The target is a bacterial reverse transcriptase-like protein.

Target sequence: MTQLLIHTDGASRGNPGQAAYSFLVRKAGSIIKEDAGKLGIMTNNQAEYTALVHALEFALNTHPDADVIIHSDSELMVKQVQGEYKVKSEELKPLCFEARELISKMKGSVRLVHVRREQNKDADQLCNDALDDLR

Starting minibinder: MREKYEELYKLLKEAYDLLKNKGDDKMIYSVLNMYDNVAGDEKYERLALEIQGTDDPKKILRLIKKLMKIVKRLRDEAQ

Backbone model:
Amino acid sequence: MTQLLIHTDGASRGNPGQAAYSFLVRKAGSIIKEDAGKLGIMTNNQAEYTALVHALEFALNTHPDADVIIHSDSELMVKQVQGEYKVKSEELKPLCFEARELISKMKGSVRLVHVRREQNKDADQLCNDALDDLR
Amino acid sequence: MREKYEELYKLLKEAYDLLKNKGDDKMIYSVLNMYDNVAGDEKYERLALEIQGTDDPKKILRLIKKLMKIVKRLRDEAQ
């Protein structure tokens, strides 16, 4: 039974501003993927959603039958993707739709979990490194 | 930073007035999409999230006023 533990983060310098995404994937306690990159100009929320989409694309392409737990410090995004909150921003609607489409294509379960920023520091550091051109 | 807080305060006031006087809540959601977090202030973040989770315009108006108070404090503390 394969389980992936994923942490995602999105950040911008300015809102909107130069943005980056990151995600880390752990399997059986080992990091099997780290990814980060610059995204151009967007809001924090757009960057958070884009990081989620990148992580889901990785999971779908490499471990489509895994059970996936995605950790994010964006409580808004977690609640919107889970359907607890409506998506009221037009800019976020297509991103939420894309995330849900990717989740629906996974054969295993996908669960999103909100964590505090202190519990998401590795993903945050990857974003900052990308924004600082250290990756 | 002081200029950023001044602009946010004006945007929140305009969003408040549109909702109160016209019943139009579109501007508050656009503002919060750009300003969902200000200086890492946890109370601002919690209140902004609460606005996203309710459809009650009276509650939204009350929450916007609380956001404006926080932003005014942050502005007054900025250099």
């Amino acid at each position: 039974m394969t389980q992936l533990l994923i942490h995602t983060d999105g950040a911008s310098r300015g809102n909107p501003g130069q943005a980056a995404y990151s995600f880390l994937v752990r399997k059986a306690g080992s990091i099997i993927k780290e990814d980060a990159g610059k995204l151009g100009i967007m809001t924090n929320n757009q960057a958070e959603y884009t990081a989620l989409v990148h992580a889901l694309e990785f999971a779908l392409n490499t471990h489509p039958d895994a059970d996936v737990i995605i950790h994010s410090d964006s409580e808004l995004m977690v609640k919107q993707v889970q359907g607890e909150y409506k998506v009221k921003s037009e800019e976020l609607k297509p991103l939420c739709f894309e995330a849900r489409e990717l989740i629906s294509k996974m054969k295993g379960s996908v669960r999103l979990v909100h964590v505090r920023r202190e519990q998401n520091k590795d993903a945050d550091q990857l974003c900052n490194d990308a924004l600082d051109d250290l990756r | 930073m002081r200029e950023k807080y001044e602009e946010l305060y004006k945007l929140l006031k305009e969003a408040y007035d549109l909702l109160k006087n016209k019943g139009d809540d579109k501007m508050i959601y656009s503002v919060l999409n750009m300003y969902d977090n200000v200086a890492g202030d946890e109370k601002y973040e919690r209140l902004a999230l609460e606005i996203q989770g309710t459809d009650d315009p009276k509650k939204i108006l009350r929450l916007i006023k609380k956001l404006m108070k926080i932003v005014k404090r942050l502005r007054d503390e900025a250099q």

All structures here are computed, and every effect on binding is a prediction drawn from a modelled interface rather than a measurement.

Relative to the starting design, Y29N+D36I+R46V+L49P greatly weakens the predicted association with the target. The mutant finds no reliable binding position, so only the old contacts can be read. Binder Y29 rests against target K88 and hydrogen bonds to it, binder D36 hydrogen bonds to target N45, and binder R46 forms a salt bridge with target E75. Binder L49 lies against target E75, L76 and Y85. Isoleucine and valine cannot reproduce the polar contacts, and proline may distort the binder's third helix, but the effects cannot be separated.

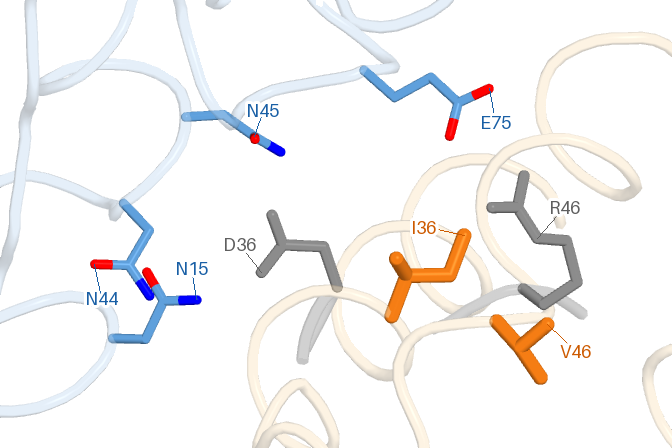
D36I and R46V, overlaid on the earlier pose near target N15, N44, N45 and E75, with old side chains gray, new ones orange and target residues blue. Throughout, dashed lines are the polar contacts of just the one model drawn; the text follows the consensus of the predictions, so the two can differ.

In the N33E mutant, predicted recognition of the target is greatly improved over the starting design. The asparagine, in the binder's second helix, makes a hydrogen bond to target N45. Glutamate keeps that bond, adds one to target T43, packs against both residues and gains a backbone hydrogen bond to target N15. Its extra methylene probably brings a strong hydrogen bond acceptor within reach of this polar patch. Elsewhere, binder D55 settles against target K86, while binder D36 gives up target N45 and now bonds to target N15 and N44. N33E is carried forward.

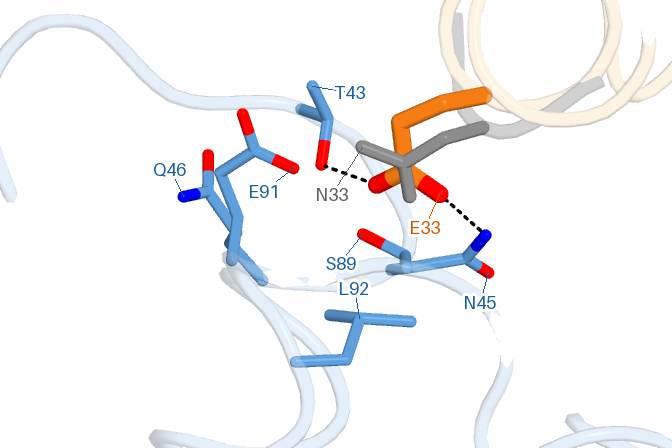
N33E beside target T43, N45, Q46, S89, E91 and L92.

The binder bearing E33K+M34F+D36I+L49F is predicted to stick to the target far worse than the best design so far, and no dependable complex emerges. Lysine reverses the charge that faces target T43 and N45, and isoleucine removes the acceptor for target N15 and N44. Phenylalanines replace binder M34, which touches target P16, and binder L49. Lost hydrogen bonds and crowding are both plausible causes.

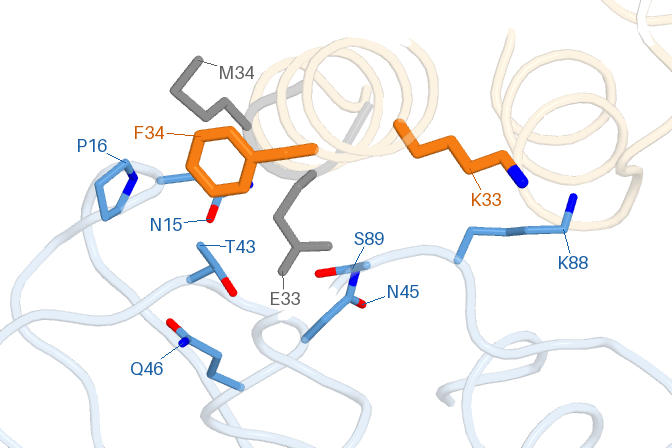
E33K and M34F, overlaid on the earlier pose near target N15, P16, T43 and N45.

If we introduce E33D+Q52Y+T54I+D55Y, the model shows looser binding than for the best design so far. Aspartate at binder position 33 keeps the charge but only the backbone bond to target N15, which suggests it is too short to engage target T43 and N45. Binder Y52 extends the glutamine's contact with target L76 to Y85 and forms a backbone bond with target K86. Binder Y55 still leans on K86 but cannot make the aspartate's salt bridges to target K86 and K88. The hydrogen bonds of binder residues 29 and 54 move from K88 to K86, and binder D25 pairs with K88 instead. The rearranged interface apparently does not repay its losses.

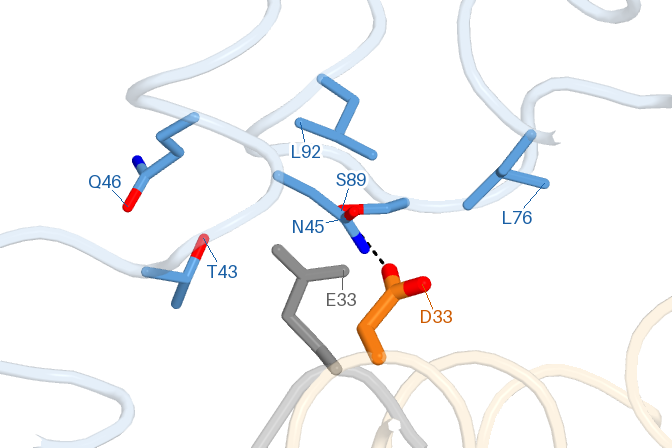
E33D among target T43, N45, Q46, L76, S89 and L92.

Computationally, the binder carrying D36K+R46Y+L49R+D55N binds very unfavorably compared with the best design so far, with no well-defined pose. It loses both salt-bridging side chains: binder R46, which pairs with target E75, and binder D55, which pairs with target K86 and K88. It also places positive charges where binder D36 accepts hydrogen bonds and where binder L49 packs. Any of these could contribute.

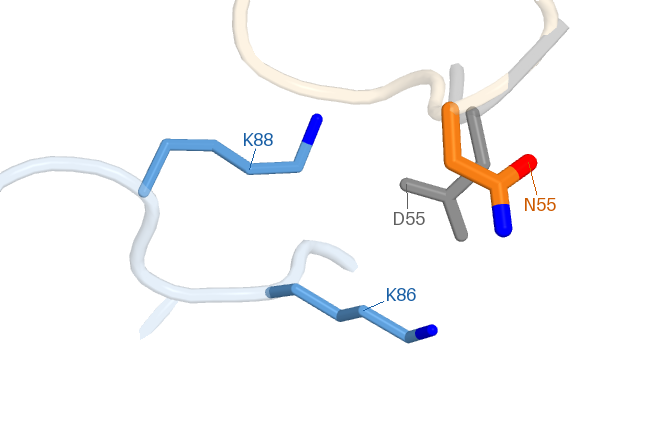
D55N, overlaid on the earlier pose beside target K86 and K88.

Y29W+E33L+D36N+L49I, applied to the best design so far, yields a much looser predicted binder that cannot be placed on the target with confidence. Some of these edits look mild, yet tryptophan lacks the hydroxyl that binder Y29 offers target K88, and asparagine removes the charge facing target N15 and N44. Isoleucine branches closer to the backbone than leucine and may fit differently against target L76 and Y85. At binder position 33, leucine has no polar group for target T43 and N45. No one edit can be singled out.

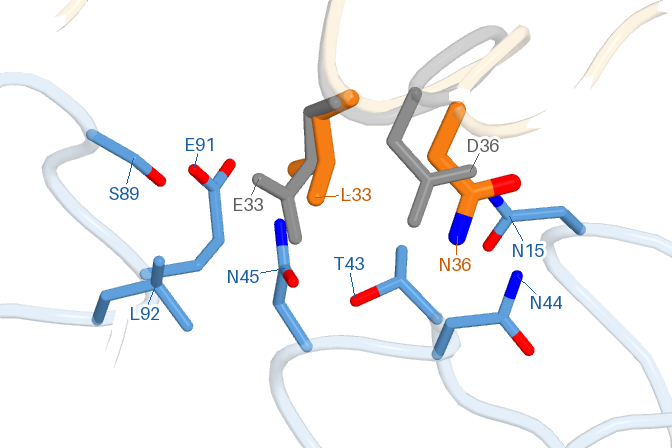
E33L and D36N, overlaid on the earlier pose near target N15, T43, N44 and N45.

Relative to the best design so far, D55S sharply weakens the predicted association. The aspartate, in a binder loop, packs against target K86 and forms salt bridges with both K86 and K88. With serine, no convincing complex remains. A small neutral side chain can neither balance the lysines nor offer much surface, so D55 appears to be an anchor. The earlier mutant containing D55Y does keep a pose without this charge, perhaps because tyrosine preserves the packing and binder D25 takes over a salt bridge.

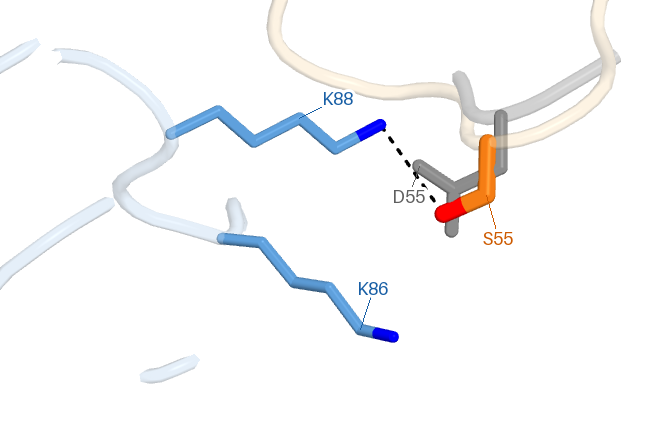
D55S beside target K86 and K88.

In the E33Q mutant, predicted recognition is poorer than in the best design so far. Glutamine retains the hydrogen bond to target N45 and the backbone bond to target N15, but it loses target T43 and lies against target S89 and L92 instead. Since the two side chains are nearly the same size, length alone seems insufficient. The carboxylate is probably what holds T43 and N45 together.

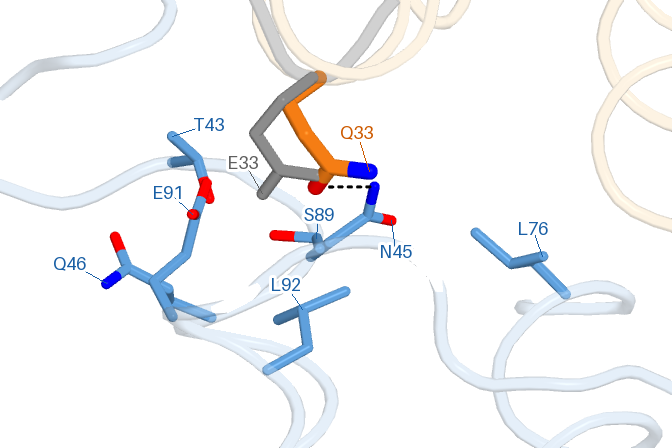
E33Q among target T43, N45, S89, E91 and L92.

The binder bearing L49K is expected to stick far worse than the best design so far, and its position on the target becomes uncertain. The leucine, in the binder's third helix, fits against target E75, L76 and Y85. Although lysine might seem a good partner for E75, the L76 and Y85 surface is largely nonpolar. Burying a charge there probably costs more than an ion pair could return.

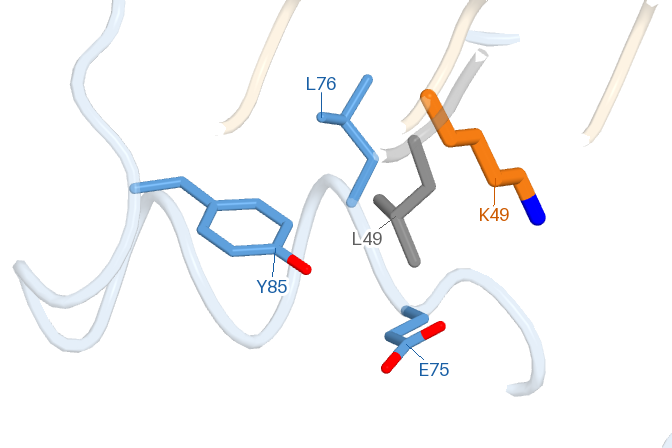
L49K beside target E75, L76 and Y85.

If we introduce E33L alone, predicted binding is looser than for the best design so far. Leucine keeps the backbone bond to target N15 and packs against target T43, E91 and L92, but the side-chain hydrogen bonds to T43 and N45 disappear. Binder D36 also loses its bond to N15. Nonpolar contact seems a poor substitute for this polar network. The complex does survive, so E33L by itself does not account for the larger loss in Y29W+E33L+D36N+L49I.

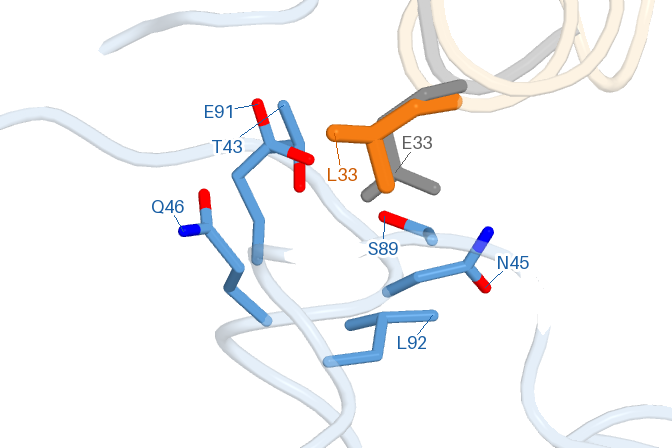
E33L among target T43, N45, S89, E91 and L92.

Computationally, the binder carrying E33K+Y35A+R46Y+I51M compares very poorly with the best design so far and adopts no reliable pose. Binder Y35 and I51 only graze target N15 and K88, respectively. The more visible losses are the carboxylate facing target T43 and N45 and the arginine paired with target E75, though the edits at the margins may matter too.

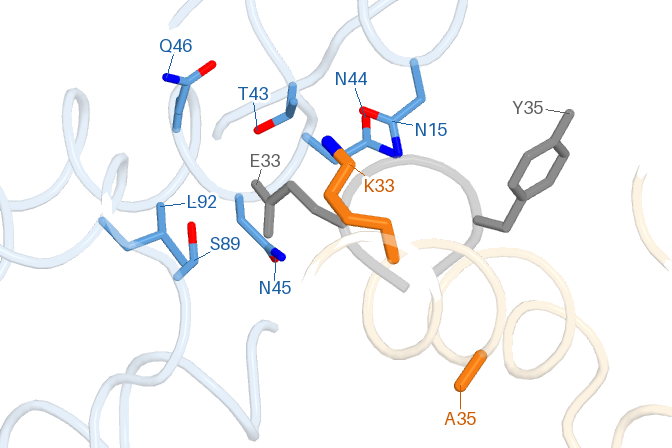
E33K and Y35A, overlaid on the earlier pose near target N15, T43, N44 and N45.

Y29R+E33R+D36Q+Q52L, applied to the best design so far, yields a far weaker predicted binder with no settled position on the target. Arginine at binder position 29 would bring a like charge toward target K88. The edits at binder positions 33 and 36 remove both carboxylates from the target's N15, T43, N44 and N45 patch, while leucine replaces the glutamine touching target L76. Poorer charge and hydrogen bond matching is a reasonable, but untested, explanation.

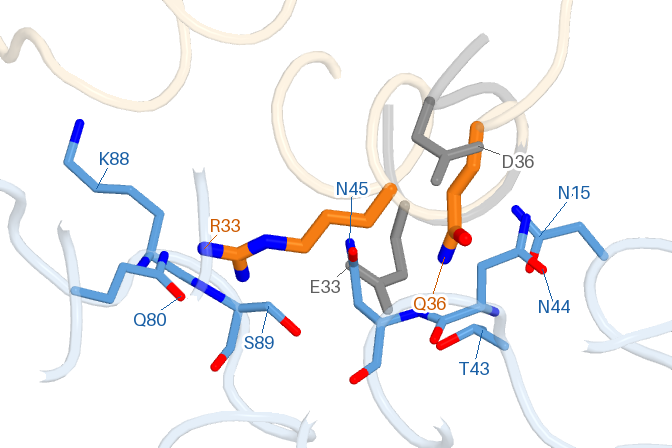
E33R and D36Q, overlaid on the earlier pose near target N15, T43, N44 and N45.

Relative to the best design so far, M1Q+M27F+M34R+Q52H strengthens the predicted association. Binder positions 1 and 27 make no lasting contact with the target before or after. Binder R34 keeps the backbone bond to target N15 but loses the methionine's packing on target P16. Binder H52 touches both target L76 and Y85, where glutamine touches only L76. A ring may cover this surface better, as tyrosine here also reaches both residues, but the gain cannot be assigned to one edit. All four are carried forward.

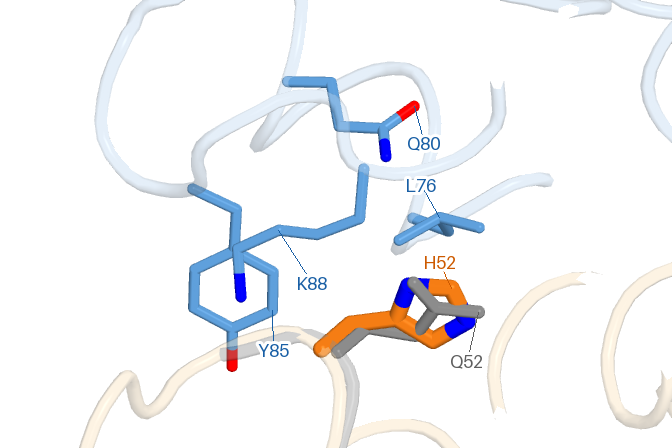
Q52H beside target L76, Q80, Y85 and K88.

In the Y35V mutant, predicted recognition is far poorer than in the best design so far. Both side chains merely brush target N15, so direct contact does not explain the result. Elsewhere, binder D36 loses its bond to N15, binder R46 its salt bridge with target E75, and binder D55 its packing on target K86. A new salt bridge joins binder E45 to target R117. Such scattered changes suggest that the tyrosine supports its loop or the binder's overall orientation.

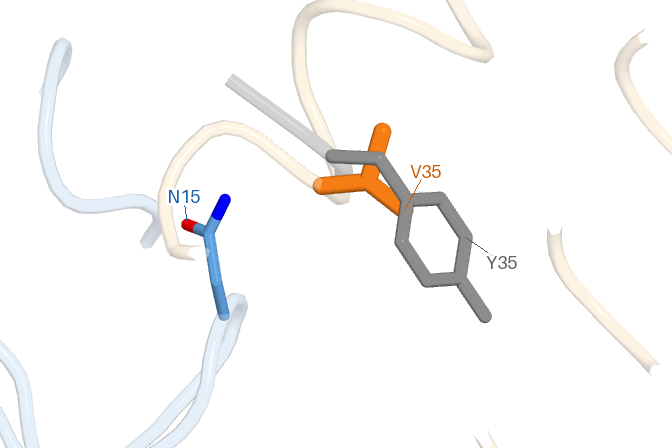
Y35V beside target N15.

The binder bearing E14K is predicted to stick about as well as the best design so far. This position, in the binder's first helix, has no steady contact with the target as either residue, which probably explains why a charge reversal is tolerated. Binder R34 picks up contact with target P16 without evident benefit, and the edit is not kept.

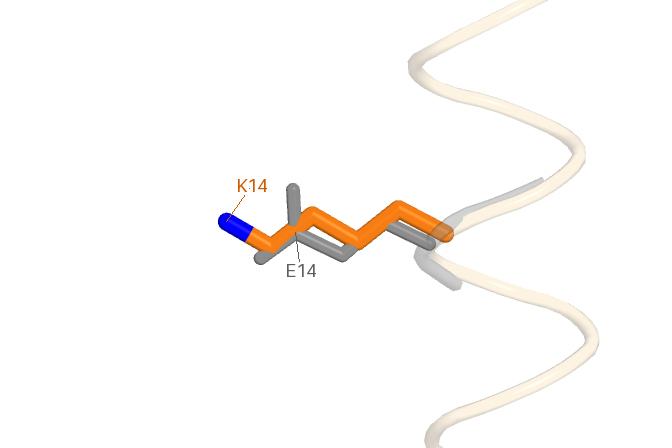
E14K, with no target residue close enough to be drawn.

If we introduce E33D+D36K+L49K+I51V, the model shows much looser binding than for the best design so far and no trustworthy pose. The edits shorten the side chain that engages target T43 and N45, reverse the charge facing target N15, and trim a residue that skims target K88. They also put lysine against target L76 and Y85. That edit causes a large predicted loss on its own in the earlier design and may be sufficient here.

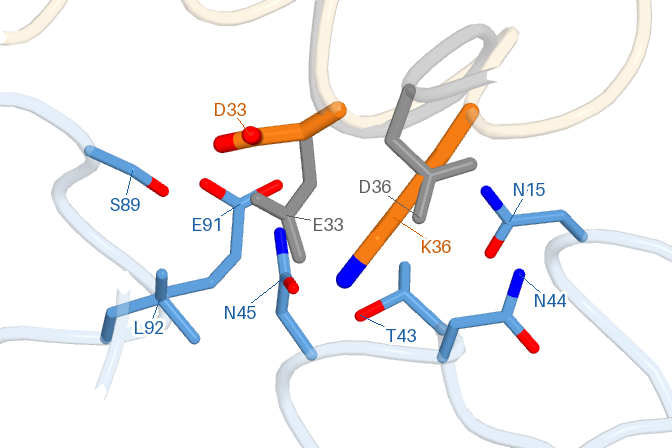
E33D and D36K, overlaid on the earlier pose near target N15, T43, N44 and N45.

The best design overall is the starting binder with M1Q+M27F+N33E+M34R+Q52H. It has a confidently modelled interface and is predicted to bind far better than the start.

Final sequence: QREKYEELYKLLKEAYDLLKNKGDDKFIYSVLERYDNVAGDEKYERLALEIHGTDDPKKILRLIKKLMKIVKRLRDEAQ

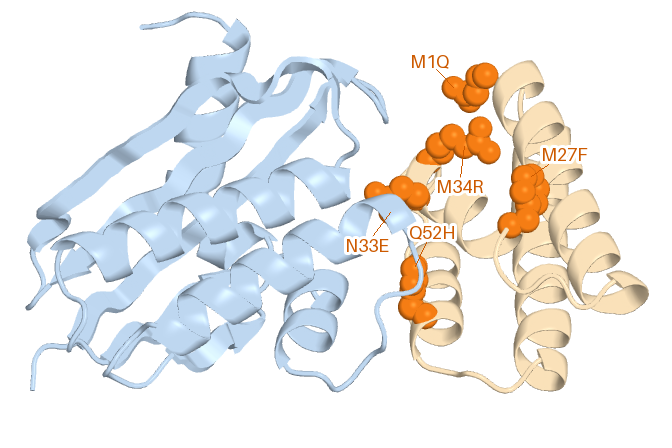
The whole final complex, with the target pale blue, the binder pale orange and the side chains that differ from the start as orange spheres.

The predictions favor a binder that meets three neighboring surfaces of this target. At the polar patch of target N15, T43 and N45, they favor glutamate at binder position 33, apparently for both its reach and its charge. Asparagine, glutamine and leucine each do worse. Binder D36 and the backbone at positions 33 and 34 add hydrogen bonds to N15.

Against target L76 and Y85, the predictions favor leucine at binder position 49, with histidine at 52 alongside it and R46 pairing with target E75. At target K86 and K88, they favor aspartate at binder position 55, accompanied by Y29 and a backbone bond from T54. The support for Y29, D36, R46, H52 and T54 is less direct, since each changes only in combination with other edits.

The predictions argue against lysine at binder position 49, serine at 55 and valine in place of Y35, slight as that tyrosine's contact looks. Mutants that alter several of these contacts at once generally lose their modelled pose, so the favored course is to keep the anchors and refine the positions around them.